Edits to a nanobody against the dihydroorotate dehydrogenase electron transfer subunit

The starting design is a 124-residue nanobody, modelled with its CDR2 and CDR3 against the dihydroorotate dehydrogenase electron transfer subunit from Eubacteriales, or possibly one domain of it. All structures and changes in binding described here are computed, not measured.

Target sequence: MRKTIFTLERTRQLAGDVWELTLAGDTSAVTAPGQFVNLELPGKFLRRPISVCGWDGGSLTLLVKEAGAGTRELVRLPEGTKLDTLTGLGNGFDVSAAPEGAVLVGGGIGIAPLYGLAKRMLEAGRKPAAVLGFRSGEDAFYLEEFAALGLELRPASEDGSLGTKGFVTDALKNLPDCRYVLACGPAPMLRAV

Starting nanobody sequence: QVQLQESGGGLVQAGGSLRLSCAASGRTLSDYAVGWFRQAPGKEREFVAAIYVSIDITYDADSVKGRFAISRDNAKNTVYLQMNSLKPEDTAVYYCAASRRKHRLSREEIYDYWGQGTQVTVSS

This is the structural model for those sequences.
């Protein structure tokens, strides 16, 4: 693990309460998809770890859901802000253990670490499919980002406004011969998968 | 920068069908989300449907689900709204709109570019 200064280069809104942050700094301690970071804000330390969505060279991508005062402050910091960041946290996903044809199932902010996993699987020559679930199409984010990886993408929404109506399990029924599933998301989703 | 022109509106009997077109010039629509909105006399403008043009994923309002279908033709740089089983309540001016901000597609405030609108009138 490593504590170093990252510079907030870009913040963009992805949904009503979800933001993409791009940080520049030393990413050498990020070694696996599914790892997370701890951030220090000016004057306080965030209590909630933030999953790594992606990293490449000196660039770190985080998806942040506003969940309290700390995360609301974080997503409103001006670009150029210096953030002391602890990286290399968690074991992450073992990309070598994920087979060809694995199905990645993500709900809400839980899709963030699956993006990093999907990207690394594709780089290793194993093509996953992704099922991304939201409460409504109003809440959807990162659909084009996943599609740009070149994997099969199946969105679902509980109200049916976008993609397959229902829970992520309903969208899974349309994927034949699914033998390996990796899920990340809220507990009700994990219980149903 | 992107300019939008709706066409295909008109008068139709209840139960009939129309296809609206939203043709774009200046920029390729594949960089945008495209939405259809409608405004009936005396009412606020309301969301009808939207499409992420690059990935052909659609988002529909409950009021039109199962009756209307949004689609694209990238070769013609055009988005369509197929309207089936039309009801008198569907009578409105229909607008297409485009945005590079590809979130909260039901919200008219995210759309920066708007067409002039096309009238659809459904008679009983």
């Amino acid at each position: 693990m490593r504590k170093t200064i990252f510079t907030l280069e870009r913040t963009r809104q992805l949904a009503g309460d979800v933001w993409e942050l791009t940080l520049a700094g030393d990413t050498s301690a990020v070694t696996a998809p599914g790892q997370f970071v701890n951030l220090e804000l000016p004057g306080k330390f965030l209590r909630r770890p933030i999953s790594v969505c992606g990293w490449d060279g000196g660039s770190l991508t985080l998806l942040v859901k506003e969940a309290g005062a700390g995360t609301r402050e974080l997503v409103r910091l001006p670009e150029g802000t210096k953030l002391d960041t602890l990286t290399g946290l968690g074991n992450g996903f073992d990309v070598s253990a994920a087979p060809e044809g694995a199905v990645l199932v993500g709900g809400g902010i839980g899709i963030a670490p699956l993006y990093g996993l999907a990207k690394r699987m594709l780089e290793a020559g194993r093509k996953p499919a992704a099922v991304l679930g939201f409460r409504s199409g109003e809440d959807a984010f990162y659909l084009e980002e996943f599609a740009a990886l070149g994997l099969e993408l199946r969105p679902a929404s509980e109200d049916g406004s976008l993609g397959t109506k229902g829970f992520v399990t309903d969208a899974l029924k349309n994927l034949p011969d699914c033998r390996y599933v990796l899920a990340c998301g809220p507990a009700p989703m994990l219980r149903a998968v | 920068q992107v300019q939008l022109q709706e066409s295909g509106g008109g008068l139709v009997q209840a139960g009939g069908s129309l296809r609206l077109s939203c043709a774009a010039s200046g920029r390729t629509l594949s960089d945008y989300a495209v939405g259809w909105f409608r405004q009936a006399p005396g009412k606020e403008r309301e969301f009808v449907a939207a499409i992420y043009v690059s990935i052909d994923i659609t988002y529909d309002a409950d009021s039109v689900k199962g009756r209307f279908a949004i689609s694209r033709d990238n070769a013609k740089n055009t988005v369509y709204l197929q309207m089936n089983s039309l009801k008198p309540e569907d009578t409105a001016v229909y607008y297409c709109a485009a945005s590079r901000r590809k979130h909260r597609l039901s919200r008219e405030e995210i759309y920066d570019y708007w067409g002039q609108g096309t009238q659809v009138t459904v008679s009983s």

Residues are numbered sequentially along each chain, without an antibody numbering scheme. The binder's CDR2 covers target L143 and E144, in a helix, and extends to P155 and L162. CDR3 spans the target strand from Q13 to A15 and the acidic residues E138 and E144, while framework D60 and K65 hydrogen-bond to the backbone of the target loop from D159 to S161. Each design is built from and compared with the best one so far, called the template.

The first design carries E108S, at a CDR3 glutamate with no lasting contact with the target. After this edit, the binder is predicted to hold on about as tightly as the template does. Serine makes no stable contact either, so the charge here probably matters little. The edit is not kept.

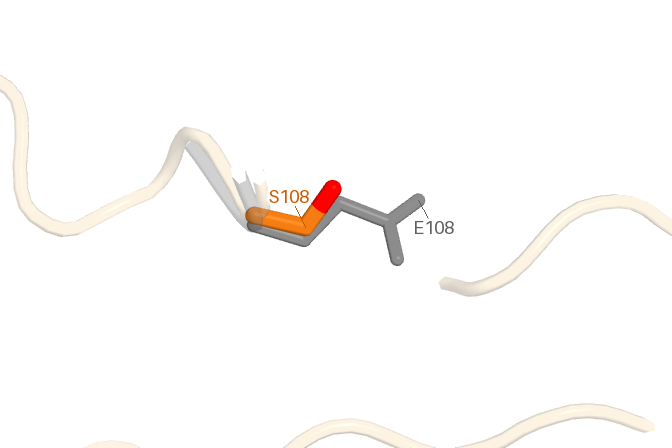
Binder edit E108S, with the old side chain gray and the new one orange; target residues, blue in the close-ups, are too distant to appear here. The close-ups each come from a single predicted structure, whose polar contacts are dashed; a bond that most other predictions lack is treated as absent in the text.

Y52L replaces a CDR2 tyrosine that rests against target L143 and E144. The variant is predicted to be a much worse binder than the template. It has no reliable placement on the target, so its contacts cannot be read. Leucine is hydrophobic too, but may be a poor substitute for the broad, flat face of the ring.

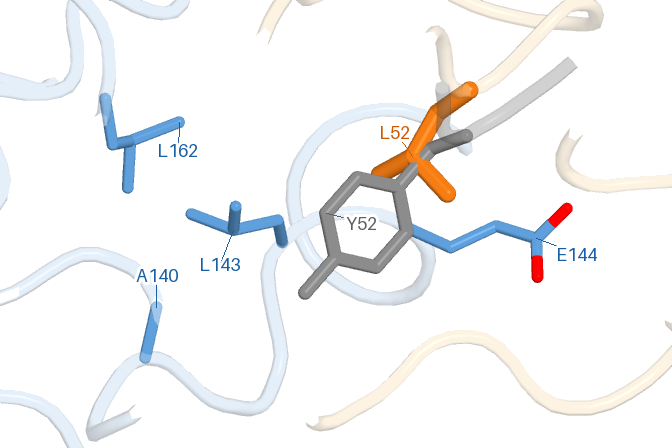
Y52L with target A140, L143, E144 and L162.

Y59R+L105F changes a CDR2 tyrosine lying against target G137, E138 and S161, and a CDR3 leucine with no persistent contact. The predicted result is that binding deteriorates sharply. The position of the binder becomes uncertain. Loss of the tyrosine's packing is a plausible cause, but the bulkier F105 could also be responsible.

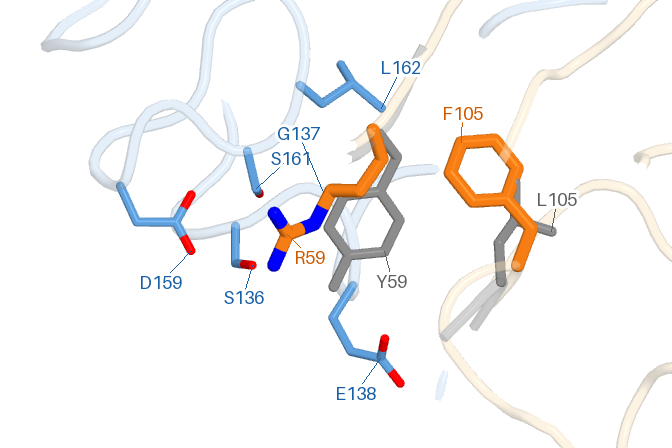
Y59R+L105F, overlaid on the template's pose, with target G137, E138, S161 and their neighbors.

I55H alters a CDR2 isoleucine that shares target L143 and E144 with binder Y52. With I55H in place, predicted binding is far weaker than for the template. No dependable complex emerges. A polar ring probably fits poorly against the leucine and the aliphatic stem of the glutamate.

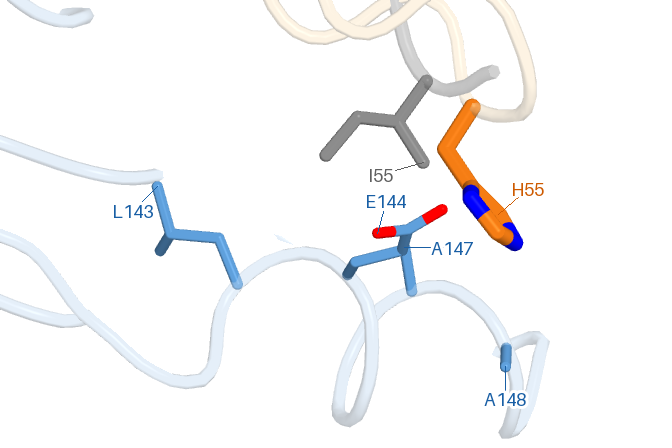
I55H with target L143, E144, A147 and A148.

S106R replaces a CDR3 serine that hydrogen-bonds to target E138. Its computed effect on binding is strongly negative, and the binder has no well-defined pose. Although arginine complements the charge of E138, it may be too large for the space the serine occupies.

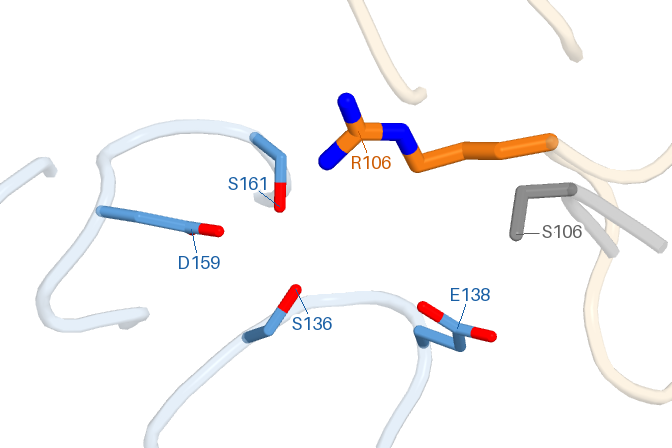
S106R with target S136, E138, D159 and S161.

S106T adds just a methyl group to the same serine, retaining the kind of hydroxyl that bonds to target E138. In this binder, the edit is predicted to reduce binding greatly. The pose is again unresolved. Together with S106R, this suggests a tight site, or a loop shape that cannot accommodate a branched residue.

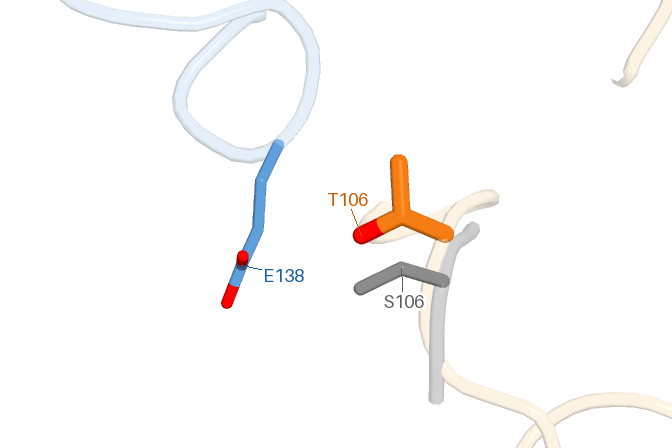
S106T with target E138.

S54R+R107H changes a CDR2 serine that hydrogen-bonds to target E144 and a CDR3 arginine that forms a salt bridge with target E138. After these edits, the binder is expected to hold on much more tightly than the template does, and this design becomes the template. R54 only grazes E144, while H107 meets E138 through a hydrogen bond.

Binder H103 also rearranges: it gives up its hydrogen bond to the backbone of target Q13, settles against F141, and hydrogen-bonds to E145 and the backbone of Y142. The gain may come from this better seating of CDR3, or from added positive charge near E144, but neither edit can be credited alone.

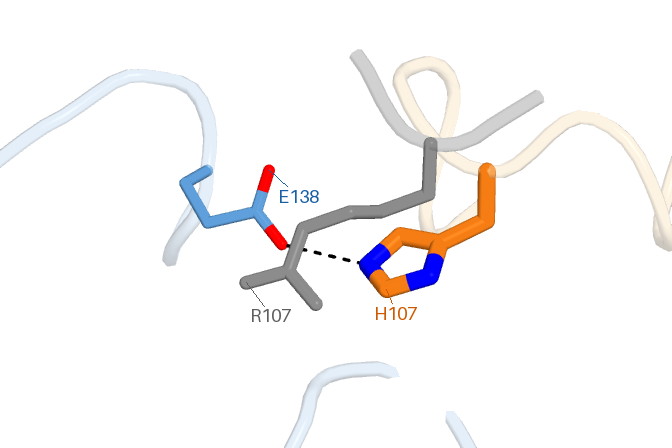
R107H with target E138.

R54K+I57L makes conservative changes in CDR2, where R54 skims target E144 and I57 lies against target P155 and L162. The variant is modelled as a far worse binder than the template. K54 and L57 touch the same residues as before, but binder I55 loses L143 and E144, and binder H103 loses its bond to the Y142 backbone. Either edit may shift the loop enough to disturb its neighbors, even with charge and hydrophobicity preserved.

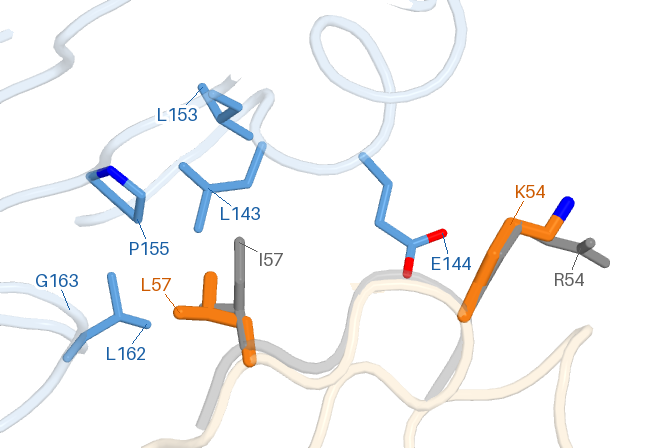
R54K+I57L with target L143, E144, P155, L162 and nearby residues.

R101E reverses the charge of a CDR3 arginine that has no consistent contact with the target. Here the prediction is that binding improves, and the edit joins S54R+R107H in the template. E101 forms a salt bridge with target R12, although binder H103 loses its hydrogen bond to target E145. The likely benefit is that a positive charge near R12 gives way to a complementary one.

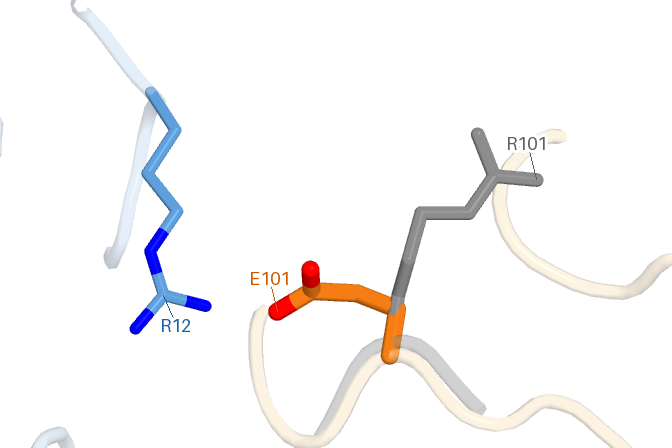
R101E with target R12.

Y52L+Y59D removes two CDR2 tyrosines. Y52 covers target L143 and E144, while Y59 lies against target G137, E138 and S161 and by now also hydrogen-bonds to the side chain and backbone of E138. With both edits in place, computed binding is much weaker than for the template.

L52 still reaches L143 and E144, but D59 keeps only G137. Binder I57 gains contact with target L143, and binder K65 gains a salt bridge with target D159 and contact with S161, apparently without making up the loss. Aspartate probably suffers from its short reach and from acidic neighbors, though Y52L is already predicted to be damaging on its own.

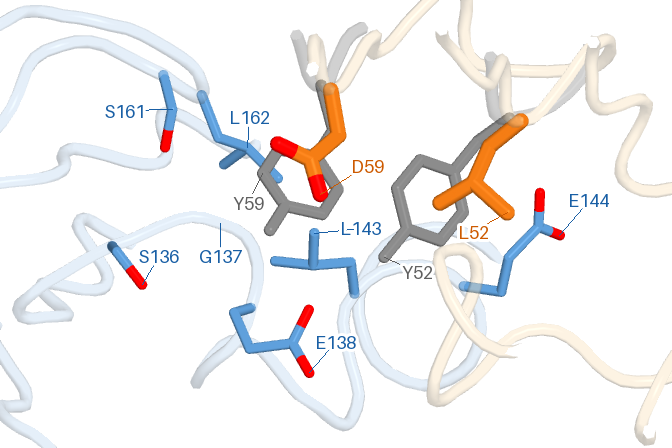
Y52L+Y59D with target G137, E138, L143, E144 and surrounding residues.

R104T shortens a CDR3 arginine that lies along target Q13, L14 and A15. The predicted effect on binding is strongly negative. T104 only brushes target G16 and E138. Binder H103 picks up Q13 but leaves F141, the E101 salt bridge to target R12 disappears, and binder Y59 loses its bond to the E138 backbone. The long arginine side chain therefore seems to brace CDR3 against the strand and support contacts well beyond its own.

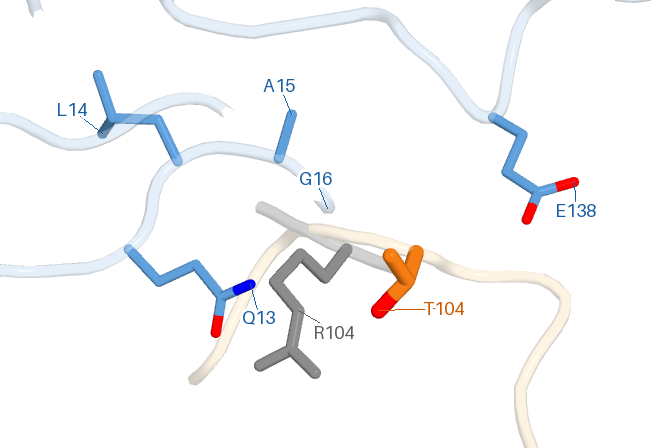
R104T with target Q13, L14, A15, G16 and E138.

H107Y exchanges the CDR3 histidine that hydrogen-bonds to target E138 for a larger ring. In the model, this edit does not appreciably alter binding, and the template keeps H107. Tyrosine also hydrogen-bonds to E138, which suggests that either ring can serve as the donor and that a positive charge is unnecessary.

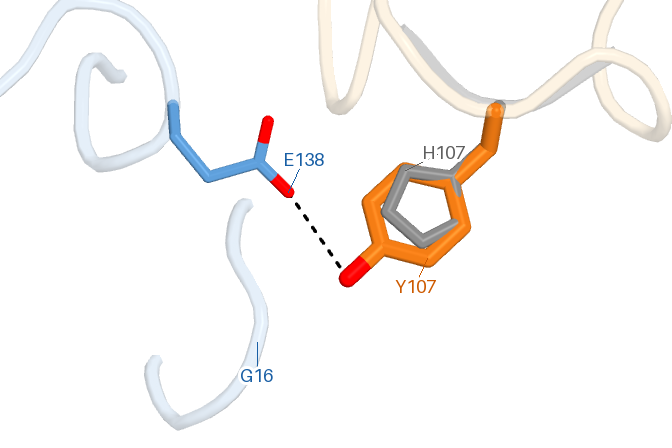
H107Y with target G16 and E138.

I55Y+Y59N changes the isoleucine against target L143 and E144 and the tyrosine that covers target G137 and S161 and bonds to E138. After these edits, the binder is predicted to hold on far more loosely than the template does. It cannot be placed with certainty. Tyrosine may crowd position 55 and asparagine may leave position 59 underfilled, but their effects cannot be separated.

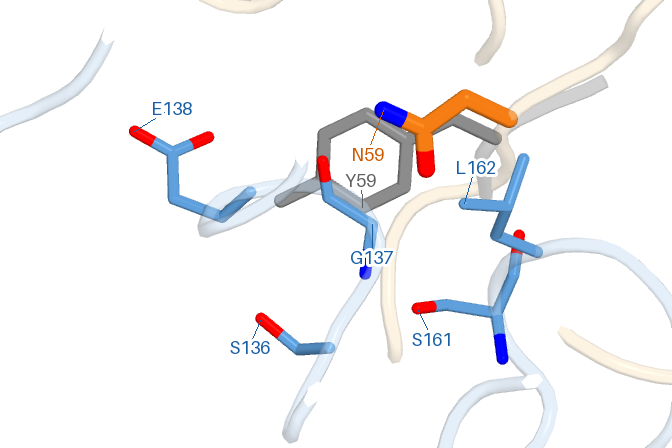
Y59N with target S136, G137, E138, S161 and L162.

R54P puts proline in place of the CDR2 arginine that lightly contacts target E144. The variant is expected to be a much worse binder than the template, and it has no trustworthy pose. So marginal a contact hardly explains the loss. Proline restricts the backbone and removes its amide hydrogen, so distortion of CDR2 is a likelier cause.

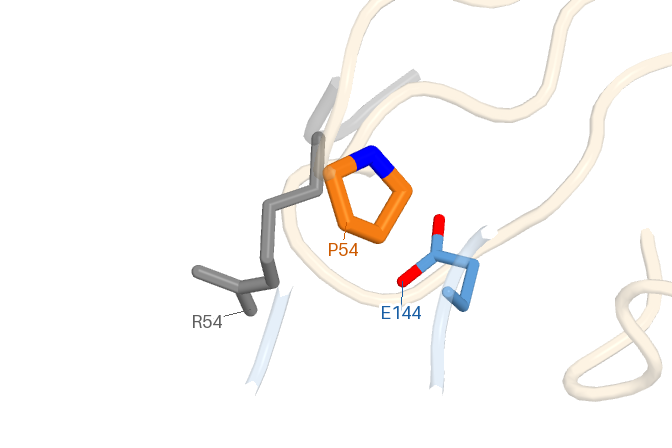
R54P, overlaid on the template's pose, with target E144.

Y52S trades the tyrosine over target L143 and E144 for a small hydroxyl side chain. The computed outcome is that binding deteriorates severely, with no clear binding geometry. Since neither leucine nor serine substitutes for Y52, the aromatic ring itself is probably what this patch needs.

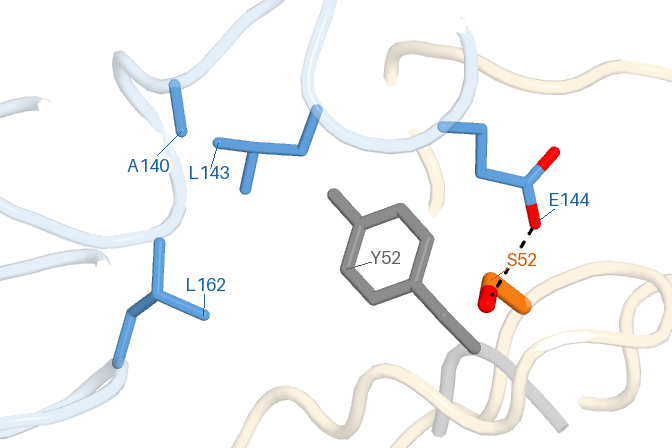
Y52S with target A140, L143, E144 and L162.

Y59D+S106E replaces two binder residues that hydrogen-bond to target E138, with Y59 also covering G137 and S161. With this pair in place, predicted binding is far weaker than for the template. The complex is too uncertain to show contacts. Both edits put negative charge beside E138, so repulsion is plausible, as are the loss of the ring and crowding at position 106.

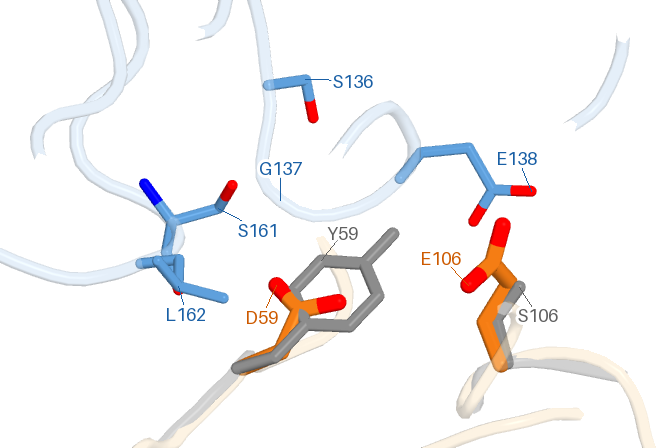
Y59D+S106E, overlaid on the template's pose, with target G137, E138, S161 and adjacent residues.

S106G removes the serine side chain that hydrogen-bonds to target E138. Its predicted effect on binding is neutral, and the template retains serine. Glycine makes no lasting contact, so that hydrogen bond appears dispensable. Given the results with arginine and threonine, small size is probably the main requirement here.

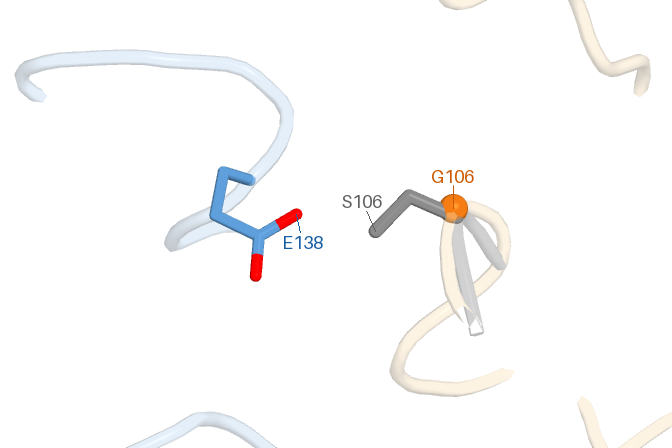
S106G with target E138.

I55Y+E101Q changes the isoleucine against target L143 and E144 and the glutamate paired with target R12. In this binder, the edits are predicted to reduce binding greatly, and no credible pose remains. Glutamine cannot form the salt bridge, and tyrosine may be too bulky for position 55. Neither edit is tested alone, so either could account for the loss.

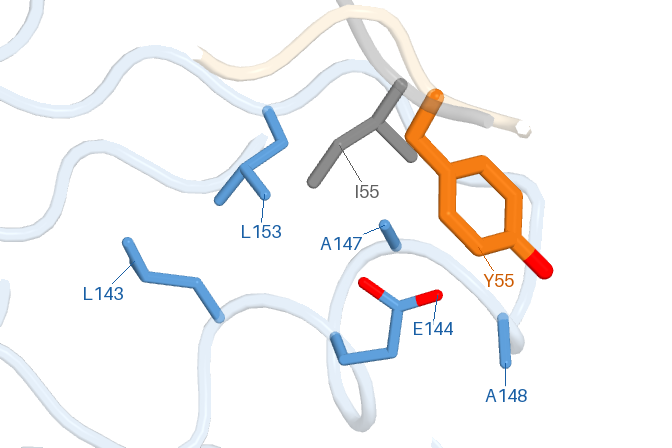
I55Y with target L143, E144, A147, A148 and L153.

The best design overall carries S54R+R101E+R107H. It is predicted to bind far better than the starting design, and its interface is modelled with confidence.

Final nanobody sequence: QVQLQESGGGLVQAGGSLRLSCAASGRTLSDYAVGWFRQAPGKEREFVAAIYVRIDITYDADSVKGRFAISRDNAKNTVYLQMNSLKPEDTAVYYCAASREKHRLSHEEIYDYWGQGTQVTVSS

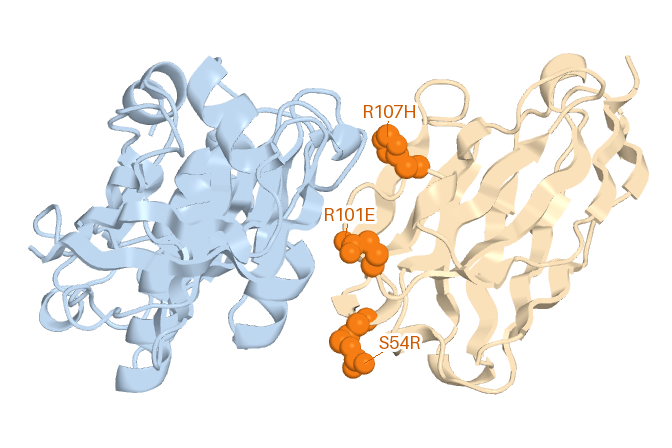
The whole final complex, with the target pale blue, the binder pale orange and the side chains that differ from the start as orange spheres.

For this target, the predictions favor a CDR2 with an aromatic ring at 52 and a compact hydrophobic residue at 55, both covering target L143 and E144. They also favor keeping binder I57 against target P155 and L162, and binder Y59 across target G137, E138 and S161, although these positions are changed only in paired edits.

In CDR3, the predictions favor an acidic residue at 101 facing target R12, a long arginine at 104 along the strand from Q13 to A15, and serine or glycine at 106. Histidine or tyrosine at 107 supplies a hydrogen bond to target E138, with the modelled gain from H107 seen only alongside R54. Binder K102, paired with target E144, and H103, against target L14, F141 and the Y142 backbone, also carry the interface but are never varied. The same is true of framework D60 and K65 at the target loop around D159 and S161, where binder D62 sits close to the like charge of D159.

The predictions argue against replacing the ring at 52, proline at 54, histidine at 55, shortening residue 104 and enlarging residue 106. Less directly, they also disfavor tyrosine at 55 and new acidic side chains beside target E138.